User: Which surface of the DUF2007 domain-containing protein from Bacteroidota does this antibody Fv cover?

Target: MEKEWKRIYISNKIHLVEIVRAVLADNDIPSVVVDKRDSSYISIGDIEVYVSEENAILAQVLIEQNSL

Starting Fv: VH: QVQLVQSGGEVKKPGASVKVSCKASGYDFTDHLMSWVRQAPGQGLEWMGWILFNNGYSNYEQKFQGRVTMTTDTSTGTAYMELRSLTSDDTAVYYCARRGVTWVDDPKPNALDVWGQGTTVTVSS VL: DIQLTQSPDSLAVSLGERATINCKSSQSLLNLRFGRNLLAWYQQKPGQPPKLLIYWASTRLSGVPDRFSGSGSGTDFTLTISSLQAEDVAVYYCQQNIKMRVTFGGGTKVDIK

Structure prediction before any mutation:
Amino acid sequence: MEKEWKRIYISNKIHLVEIVRAVLADNDIPSVVVDKRDSSYISIGDIEVYVSEENAILAQVLIEQNSL
Amino acid sequence: QVQLVQSGGEVKKPGASVKVSCKASGYDFTDHLMSWVRQAPGQGLEWMGWILFNNGYSNYEQKFQGRVTMTTDTSTGTAYMELRSLTSDDTAVYYCARRGVTWVDDPKPNALDVWGQGTTVTVSS
Amino acid sequence: DIQLTQSPDSLAVSLGERATINCKSSQSLLNLRFGRNLLAWYQQKPGQPPKLLIYWASTRLSGVPDRFSGSGSGTDFTLTISSLQAEDVAVYYCQQNIKMRVTFGGGTKVDIK
């Protein structure tokens, strides 16, 4: 069965992305990071977090519940 | 077309339990939370908690922790709220109300946009 | 938890005049991630469930008349009915949902003078 990956978080602040991934991991939700920040100008672009479609709704709830 | 239809009113004695049902239709309820809110006669609105249809993940207001159990039946799209150890202070209209899940790419209202008709629970000796 | 204080408890307004309802929060309702204040307004008529009017402090739900507007940020919020109609007689509630924990204001009864 082919699973879709959903983008559930966007930030240019690595420490927030790390917290989100920790919250997801604590709930047994695997995540993938796509770092789209510019290598020359690190303040340009965002870091994106993806989870599988089956985990996406719970991931969004956990992010909001933690004010992330 | 979106509807939340609740079970009928109930009269209970102190110490009993009540279980109110809320049938969701007309939308993808697995993408939503179901909140429960009650209103005592002549009083304001009191949030009791919510449950995620997707997997039963729930959060209860502290006042009700230990007395309330919220459940779902995803095959029928029905949410349930059970309140135990009833007292006369639990006399109220009980509402279910849906809440969307807000996405970074598709922000939806994170407020209670559809309400059930209410279920009157009367607790009397 | 976050306390919401509504004022006034009741008000009477002549048909066609402006009604103003205030909601004050004990803590900021600004969600920095979305840049939105997590404050909603509901209308409840006798014998009916509440009906959502405004979310994110100022966004009108589709189908809500233009005479309803929300404003404010942080801790101080206002619902305004620019020209009161007979069908607007109701109790109005503010509601916050910071960290997905819900609190309602005590309500404001609006009547025709």
């Amino acid at each position: 069965m082919e699973k879709e990956w959903k983008r559930i978080y966007i930030s240019n602040k690595i420490h927030l992305v790390e917290i989100v991934r920790a919250v997801l991991a604590d709930n047994d939700i695997p995540s993938v990071v796509v770092d789209k920040r510019d290598s020359s100008y690190i303040s340009i672009g965002d870091i994106e977090v993806y989870v599988s479609e089956e985990n996406a709704i719970l991931a969004q709830v956990l992010i909001e519940q933690n004010s992330l | 077309q979106v509807q939340l239809v609740q079970s009928g009113g109930e009269v209970k004695k102190p110490g009993a339990s009540v279980k109110v049902s809320c049938k969701a239709s007309g939308y993808d309820f697995t993408d939503h939370l179901m909140s429960w809110v009650r209103q005592a006669p002549g009083q304001g609105l009191e949030w009791m908690g919510w449950i995620l249809f997707n997997n039963g993940y729930s959060n209860y207001e502290q006042k009700f922790q230990g007395r309330v159990t919220m459940t779902t039946d995803t095959s029928t799209g029905t949410a349930y709220m059970e309140l135990r150890s009833l007292t006369s202070d639990d006399t109220a209209v009980y509402y279910c109300a849906r809440r969307g899940v807000t996405w970074v790419d598709d922000p939806k209202p994170n407020a209670l946009d559809v309400w059930g008709q209410g279920t009157t629970v009367t607790v009397s000796s | 938890d976050i306390q919401l204080t509504q004022s006034p408890d009741s008000l009477a307004v002549s048909l066609g005049e402006r009604a103003t309802i205030n909601c004050k929060s004990s803590q900021s309702l600004l969600n920095l991630r979305f840049g939105r204040n997590l404050l909603a307004w509901y209308q409840q008529k006798p014998g009916q469930p509440p009906k959502l009017l405004i979310y994110w402090a100022s966004t009108r739900l589709s189908g809500v008349p233009d005479r309803f507007s929300g404003s404010g940020s942080g801790t101080d919020f206002t619902l305004t009915i620019s020209s009161l109609q007979a069908e607007d007689v109701a109790v109005y509630y503010c509601q916050q949902n910071i960290k997905m924990r819900v609190t309602f204001g005590g309500g404001t009864k609006v009547d025709i003078k």

Expert: It covers a helix face, where hydrophobic Ile57, Leu58 and Val61 lie beside Gln60, Glu64 and Gln65, and a strand running from Lys6 to Ser11. Antibody residues carry HC or LC for heavy or light chain, numbered sequentially along each; unprefixed residues are the target's. All structures and outcomes here are computed, and only experiments could confirm them. Each design is built on and compared with the best so far, the template.

User: What does HC Thr30→Ile/HC Leu52→Phe/HC Asn55→Asp/LC Arg33→Lys do?

Expert: HC Leu52 rests against Ile57, Leu58 and Val61, while HC Thr30 and HC Asn55 graze that helix. LC Arg33 hydrogen-bonds to the Ile8 backbone and contacts Tyr9 and Leu68. The design ranks far lower. No reliable pose emerges, so crowding by phenylalanine is only a guess.

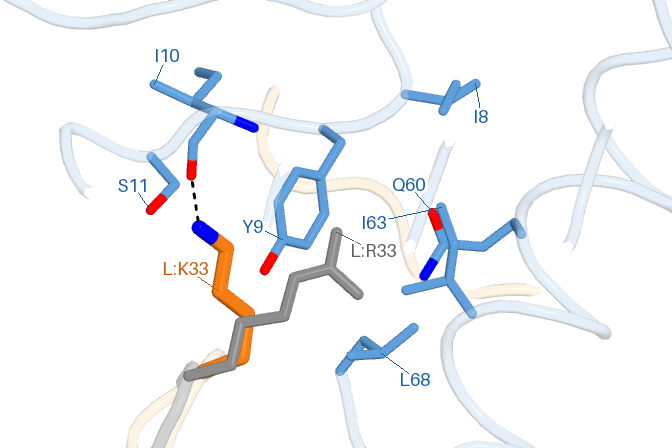
LC Arg33→Lys near Ile8, Tyr9 and Leu68, with the old side chain gray, the new one orange and target residues blue. The close-ups each come from a single predicted structure, whose polar contacts are dashed; only those that persist from model to model count as bonds in the text.

User: And HC Trp103→His/HC Asp105→Tyr/LC Asn97→His?

Expert: In CDR-H3, HC Trp103 spans Ile8, Ala56, Ile57 and Gln60, and HC Asp105 forms a salt bridge with Arg7. LC Asn97 skims Glu64. Predicted binding is greatly reduced. The placement is uncertain, but histidine may be too small and polar to replace tryptophan.

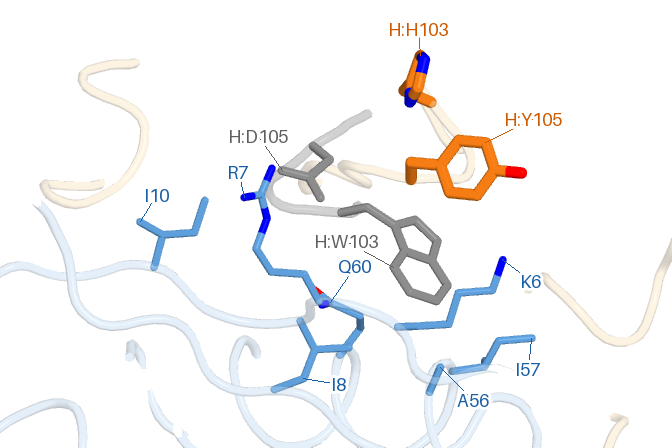
HC Trp103→His/HC Asp105→Tyr laid onto the template's pose, near Arg7, Ile8 and Ile57.

User: What about HC Thr102→Tyr/HC Val104→Tyr/HC Asp105→Tyr/LC Arg33→Tyr?

Expert: HC Thr102 brushes Gln60, HC Val104 covers Ile8 and Ile10, and the other two hold the same strand. The modelled interface deteriorates sharply. LC Tyr33 meets Tyr9, Ile63 and Leu68, but HC Tyr104 trades its packing for a hydrogen bond to Arg7, whose salt bridge disappears. That probably loosens the grip on the strand.

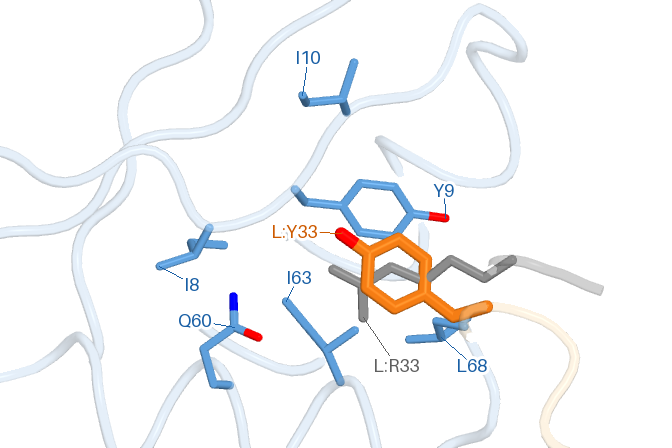
LC Arg33→Tyr beside Tyr9, Ile63 and Leu68.

User: How does HC Thr30→Tyr/HC Trp103→Phe/LC Arg33→Glu fare?

Expert: HC Thr30 grazes Ile57, HC Trp103 bridges strand and helix, and LC Arg33 bonds to Ile8. Predicted binding is essentially unchanged, and the template stays. HC Phe103 keeps tryptophan's partners and adds Lys6, suggesting that a hydrophobic ring suffices. LC Glu33 remains against Tyr9 and hydrogen-bonds to Gln60.

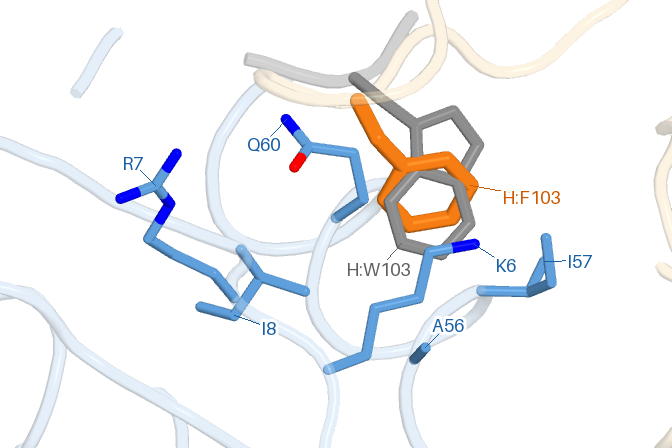
HC Trp103→Phe among Lys6, Ile8, Ala56, Ile57 and Gln60.

User: And HC Arg99→Ile/LC Arg33→Ile/LC Asn97→Pro?

Expert: HC Arg99 forms a salt bridge with Glu64, which LC Asn97 skims, and LC Arg33 lies along the strand. This design ranks lower. The pose shifts, with LC Ile33 reaching Ile19 and Val20, while the salt bridge and HC Tyr57's hydrogen bond to Gln65 vanish. The added packing apparently fails to compensate.

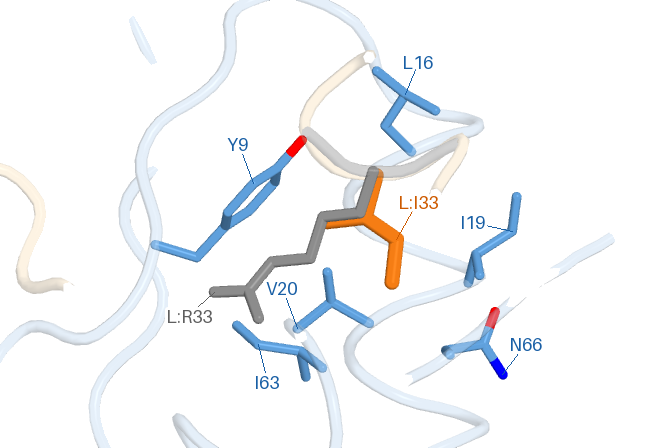
LC Arg33→Ile near Tyr9, Ile19 and Val20, with the old binder laid onto the new pose.

User: What happens with HC Thr30→Ile/HC Asn59→Val/HC Val104→Ile/LC Lys99→Pro?

Expert: The first two lightly touch the helix, HC Val104 covers Ile8 and Ile10, and LC Lys99 leans on Gln65. The design ranks about level with the template. HC Ile104 retains Ile10, and LC Pro99 meets Val61, Glu64 and Gln65. HC Tyr57 loses its hydrogen bond, so gains and losses may cancel.

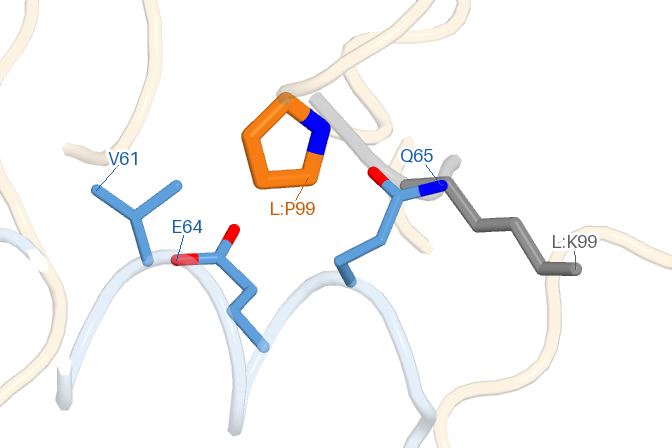
LC Lys99→Pro near Val61, Glu64 and Gln65, with the old binder laid onto the new pose.

User: And HC Asp31→Ile/HC Val101→Leu/HC Val104→Ala?

Expert: HC Asp31 contacts Ile57, HC Val101 sits against Gln60 and Val61, and HC Val104 against the strand's isoleucines. The combination is expected to reduce affinity. HC Leu101 keeps only Val61, HC Ala104 has no lasting contact, and HC Trp103 leaves Ile8. Alanine is probably too small to cover the strand.

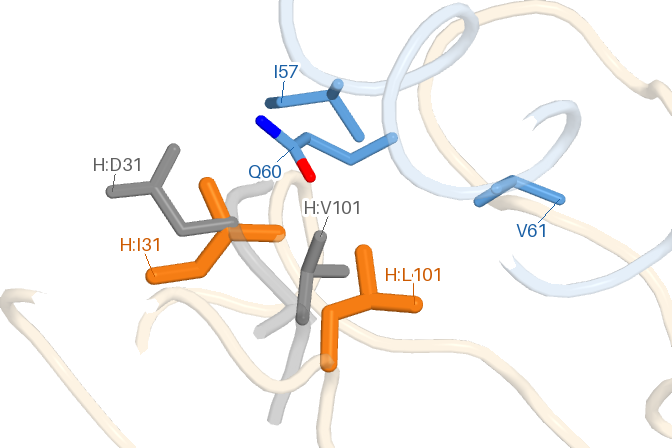
HC Val101→Leu/HC Asp31→Ile beside Ile57, Gln60 and Val61.

User: What about HC Leu33→Tyr/LC Leu38→Phe/LC Asn97→Gly/LC Met100→Leu?

Expert: LC Met100 lies across Val61, Glu64 and Gln65; the others just brush Val61 or Glu64. These substitutions are predicted to destabilize the complex severely. LC Leu100 retains only Glu64, which gains a hydrogen bond from HC Tyr33 but loses its salt bridge. The bulkier rings may disturb the fit along the helix.

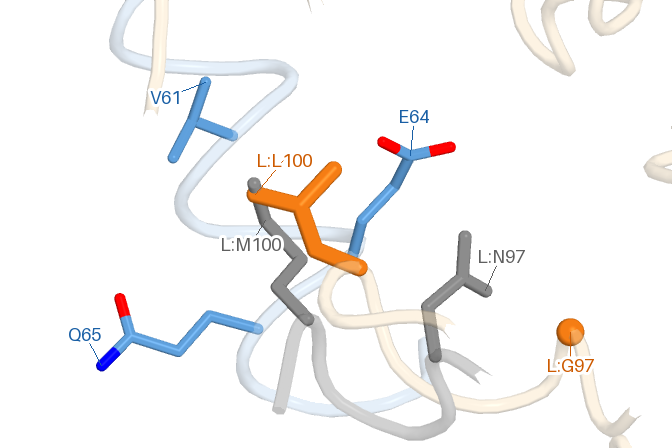
LC Met100→Leu/LC Asn97→Gly beside Val61, Glu64 and Gln65.

User: And HC Asp31→Glu/HC Tyr57→Val/LC Asn97→Pro?

Expert: HC Tyr57, in CDR-H2, covers Leu58, Val61 and Leu62 and hydrogen-bonds to Gln65. HC Asp31 meets Ile57, and LC Asn97 skims Glu64. The design ranks much lower. HC Val57 reaches only Leu58, and the other two make little or no contact. Losing tyrosine's broad ring is the likeliest cause.

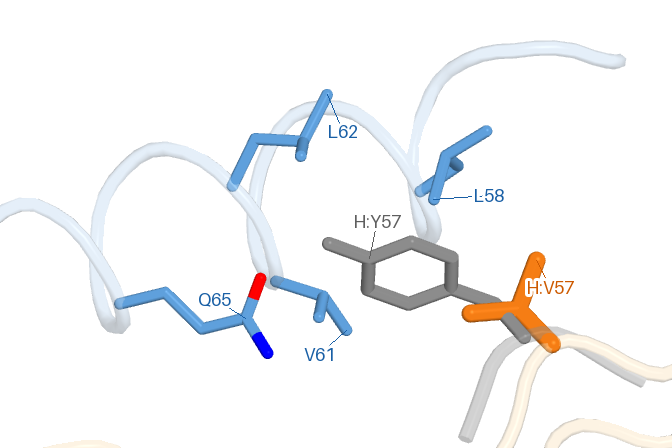
HC Tyr57→Val facing Leu58, Val61, Leu62 and Gln65.

User: How does HC Thr102→Ser/HC Val104→Asn/HC Asp105→Gly/LC Val102→Thr compare?

Expert: The HC residues respectively graze Gln60, cover Ile8 and Ile10, and pair with Arg7; LC Val102 has no stable target partner. Predicted binding is strongly reduced. HC Ser102 and HC Asn104 gain hydrogen bonds, but the Arg7 bridge goes and HC Trp103 leaves Ala56 and Ile57. A more polar, flexible loop may seat poorly here.

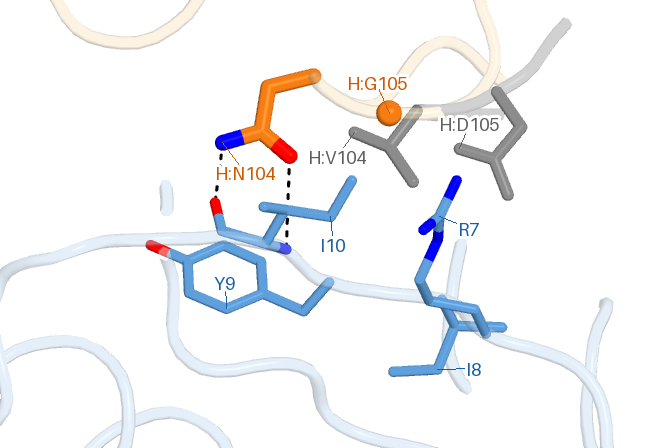
HC Val104→Asn/HC Asp105→Gly along Arg7, Ile8, Tyr9 and Ile10.

User: And HC Thr30→Trp/HC Leu33→Met/HC Asn54→Gln?

Expert: These make only glancing contact with Ile57, Val61 and Glu54, respectively. The design ranks lower. Yet HC Met33 settles against Val61, and HC Gln54 touches Ile57 and hydrogen-bonds to the Glu54 backbone. The contacts do not explain the drop.

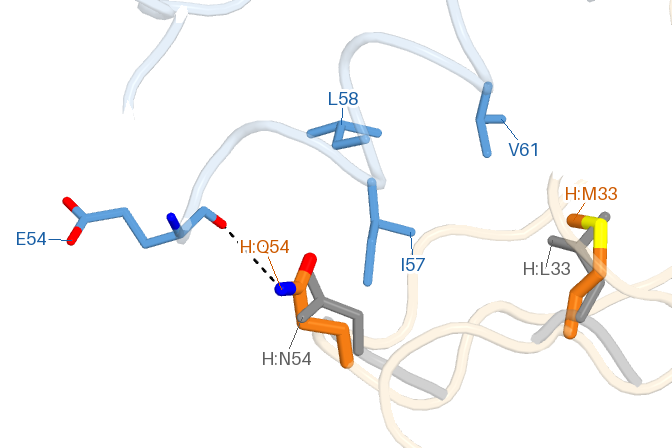
HC Asn54→Gln/HC Leu33→Met near Glu54, Ile57 and Val61.

User: What does HC Arg99→Gln/HC Val104→Ile/LC Arg33→Gly do?

Expert: HC Arg99 pairs with Glu64, while HC Val104 and LC Arg33 hold the strand. Predicted binding is about unchanged. Both arginines' contacts disappear, but HC Ile104 covers Tyr9 and Ile10, and LC Phe34 meets Glu64. Neither arginine seems indispensable, though the new packing may compensate.

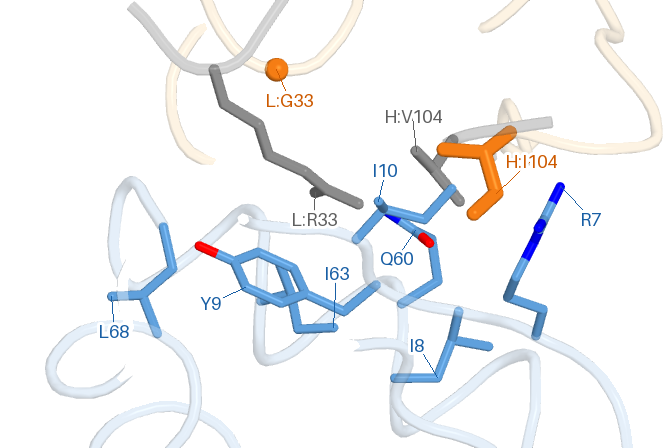
HC Val104→Ile/LC Arg33→Gly near Ile8, Tyr9, Ile10 and Leu68.

User: And HC Thr30→Ser/HC Asn55→Ile/HC Trp103→Arg/LC Met100→Leu?

Expert: The first two graze the helix, LC Met100 lies across it, and HC Trp103 links it to the strand. The modelled interface deteriorates. HC Ile55 gains packing against Leu58 and LC Leu100 keeps methionine's partners, but HC Arg103 retains only Gln60. A charged group probably suits the Ile8 and Ile57 patch poorly.

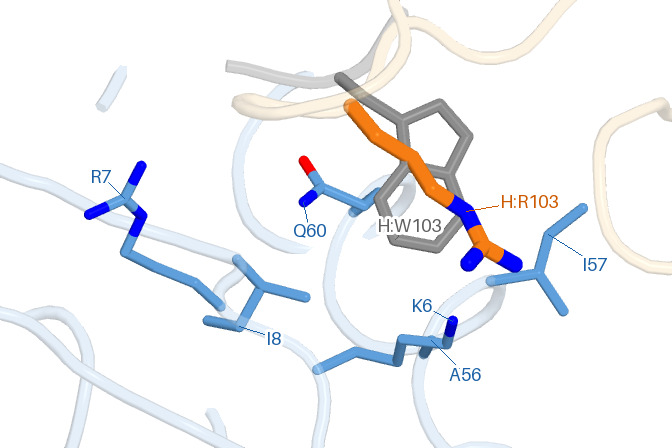
HC Trp103→Arg near Ile8, Ala56, Ile57 and Gln60.

User: What about HC Leu52→Trp/HC Asp105→Pro/HC Asn110→Ser?

Expert: HC Leu52 sits on the helix's hydrophobic face, HC Asp105 pairs with Arg7, and HC Asn110 hydrogen-bonds to Glu64. This set is expected to reduce affinity greatly. No dependable arrangement is predicted; tryptophan might crowd the helix, or proline distort CDR-H3.

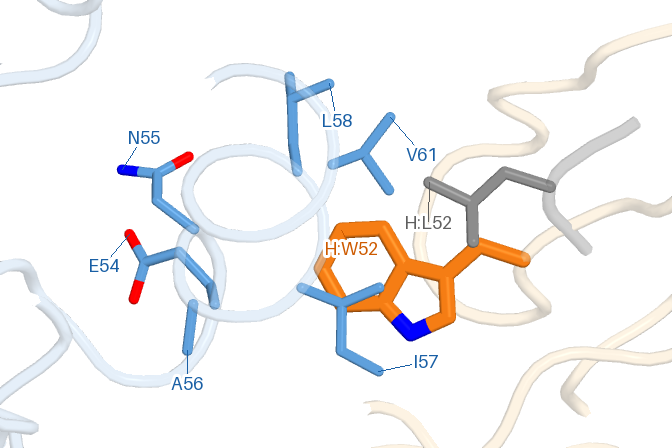
HC Leu52→Trp beside Ile57, Leu58 and Val61.

User: And HC Leu33→Asn/HC Arg99→Pro/HC Asn110→Arg?

Expert: HC Leu33 brushes Val61, and the other two engage Glu64. The design ranks far below the template. Its contacts cannot be assigned with confidence, but changing both ends of CDR-H3 may alter the loop's shape.

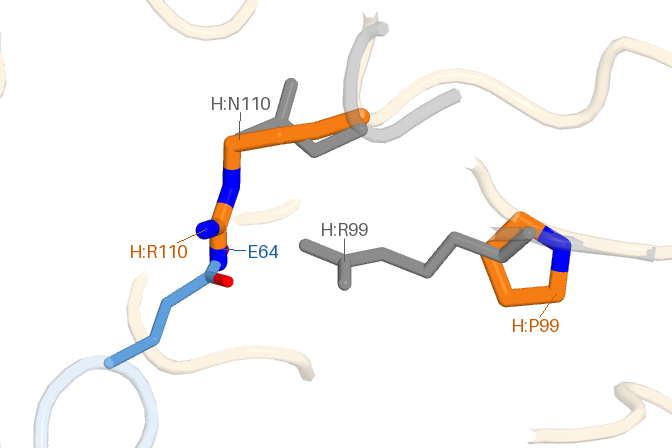
HC Asn110→Arg/HC Arg99→Pro laid onto the template's pose, near Glu64.

User: How does HC Asn59→Asp/HC Asp105→Gln/LC Leu38→Ala fare?

Expert: HC Asp105 pairs with Arg7, while HC Asn59 and LC Leu38 skim Gln65 and Glu64. The ranking hardly moves. HC Gln105 only grazes Arg7, and LC Arg33 picks up Gln60 and Ile63. The salt bridge appears replaceable, so its loss alone probably does not explain the earlier drops.

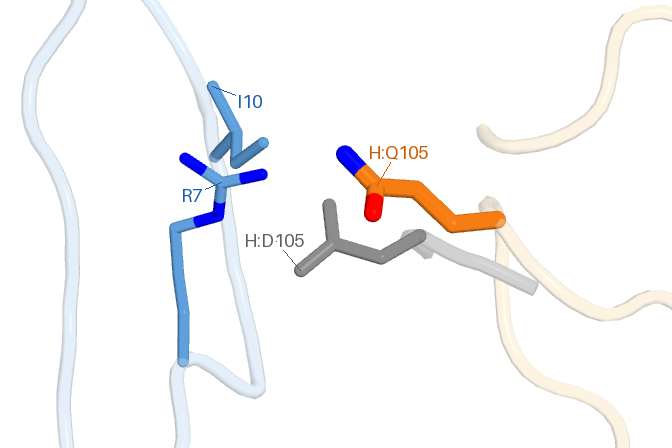
HC Asp105→Gln beside Arg7 and Ile10.

User: And HC Trp103→Phe/HC Val104→Pro/LC Arg33→His?

Expert: HC Trp103 spans strand and helix, HC Val104 covers Ile8 and Ile10, and LC Arg33 contacts Ile8, Tyr9 and Leu68. Predicted binding is improved, and this becomes the template. HC Phe103 adds Lys6, HC Pro104 keeps both isoleucines, and LC His33 meets Tyr9, Leu16 and Leu68. Proline may stiffen the loop while preserving hydrophobic contact, though no substitution is tested alone.

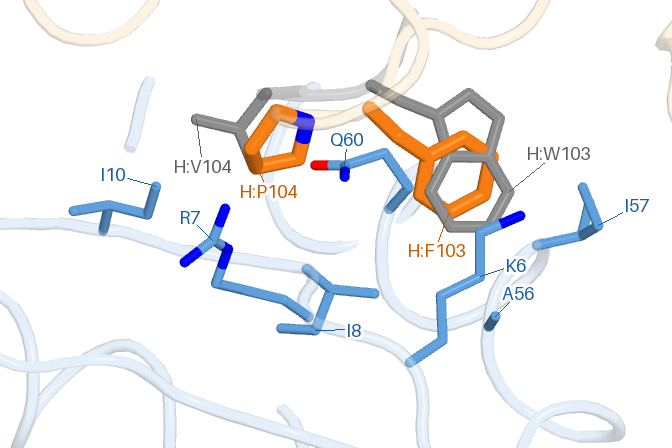
HC Trp103→Phe/HC Val104→Pro near Lys6, Ile8, Ile10 and Ile57.

User: What about HC Leu33→Pro/HC Val101→Ile/HC Thr102→Ser/HC Asp106→Glu?

Expert: In this template, HC Leu33 touches Val61, HC Val101 meets Ile57 and Gln60, and HC Thr102's backbone hydrogen-bonds to Gln60. HC Asp106 has no lasting contact. The set is predicted to stabilize the complex and is kept. HC Ile101 and HC Ser102 preserve their contacts, while HC Glu106 forms a salt bridge with Lys6, plausibly through its longer reach. HC Leu52 also gains Val61. These gains may outweigh HC Pro33 leaving Val61 and HC Asn110 losing its bond to Glu64.

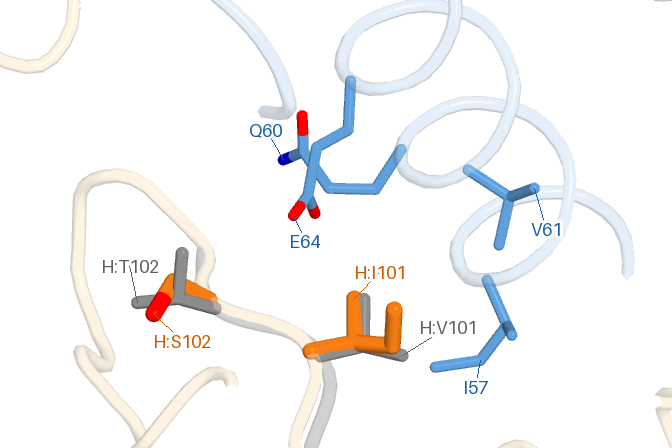
HC Val101→Ile/HC Thr102→Ser beside Ile57, Gln60 and Val61.

User: Which design ranks highest overall?

Expert: The one combining HC Trp103→Phe/HC Val104→Pro/LC Arg33→His with HC Leu33→Pro/HC Val101→Ile/HC Thr102→Ser/HC Asp106→Glu. It ranks higher than the start, and its interface is confidently predicted.

Its sequence: VH: QVQLVQSGGEVKKPGASVKVSCKASGYDFTDHPMSWVRQAPGQGLEWMGWILFNNGYSNYEQKFQGRVTMTTDTSTGTAYMELRSLTSDDTAVYYCARRGISFPDEPKPNALDVWGQGTTVTVSS VL: DIQLTQSPDSLAVSLGERATINCKSSQSLLNLHFGRNLLAWYQQKPGQPPKLLIYWASTRLSGVPDRFSGSGSGTDFTLTISSLQAEDVAVYYCQQNIKMRVTFGGGTKVDIK

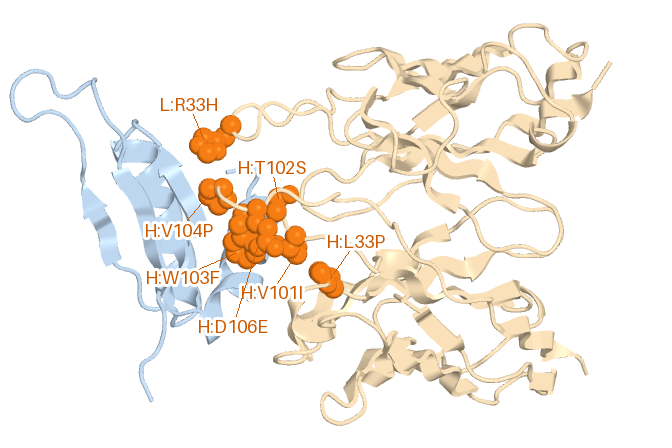
The whole final complex, with the target pale blue, the binder pale orange and side chains that differ from the start as orange spheres.

User: What does this target want from a binder?

Expert: The predictions favor hydrophobic cover of the helix around Val61, supplied by HC Trp50, HC Leu52, HC Tyr57 and LC Met100. In CDR-H3 they favor valine or isoleucine at HC 101, a hydrophobic aromatic at HC 103 between Ile8 and Ile57, and proline, valine or isoleucine at HC 104 over the strand.

Complementary charges border that core: HC Glu106 with Lys6, HC Asp105 with Arg7, and HC Arg99 with Glu64, although designs with glutamine at HC 99 or HC 105 hold their rank. LC 33 tolerates varied side chains.

Because substitutions come in groups, the warnings are inferences. The predictions disfavor large rings at HC 52, a short side chain at HC 57, histidine or arginine at HC 103, and alanine, asparagine or tyrosine at HC 104. They favor keeping the hydrophobic core seated over trading it for extra hydrogen bonds.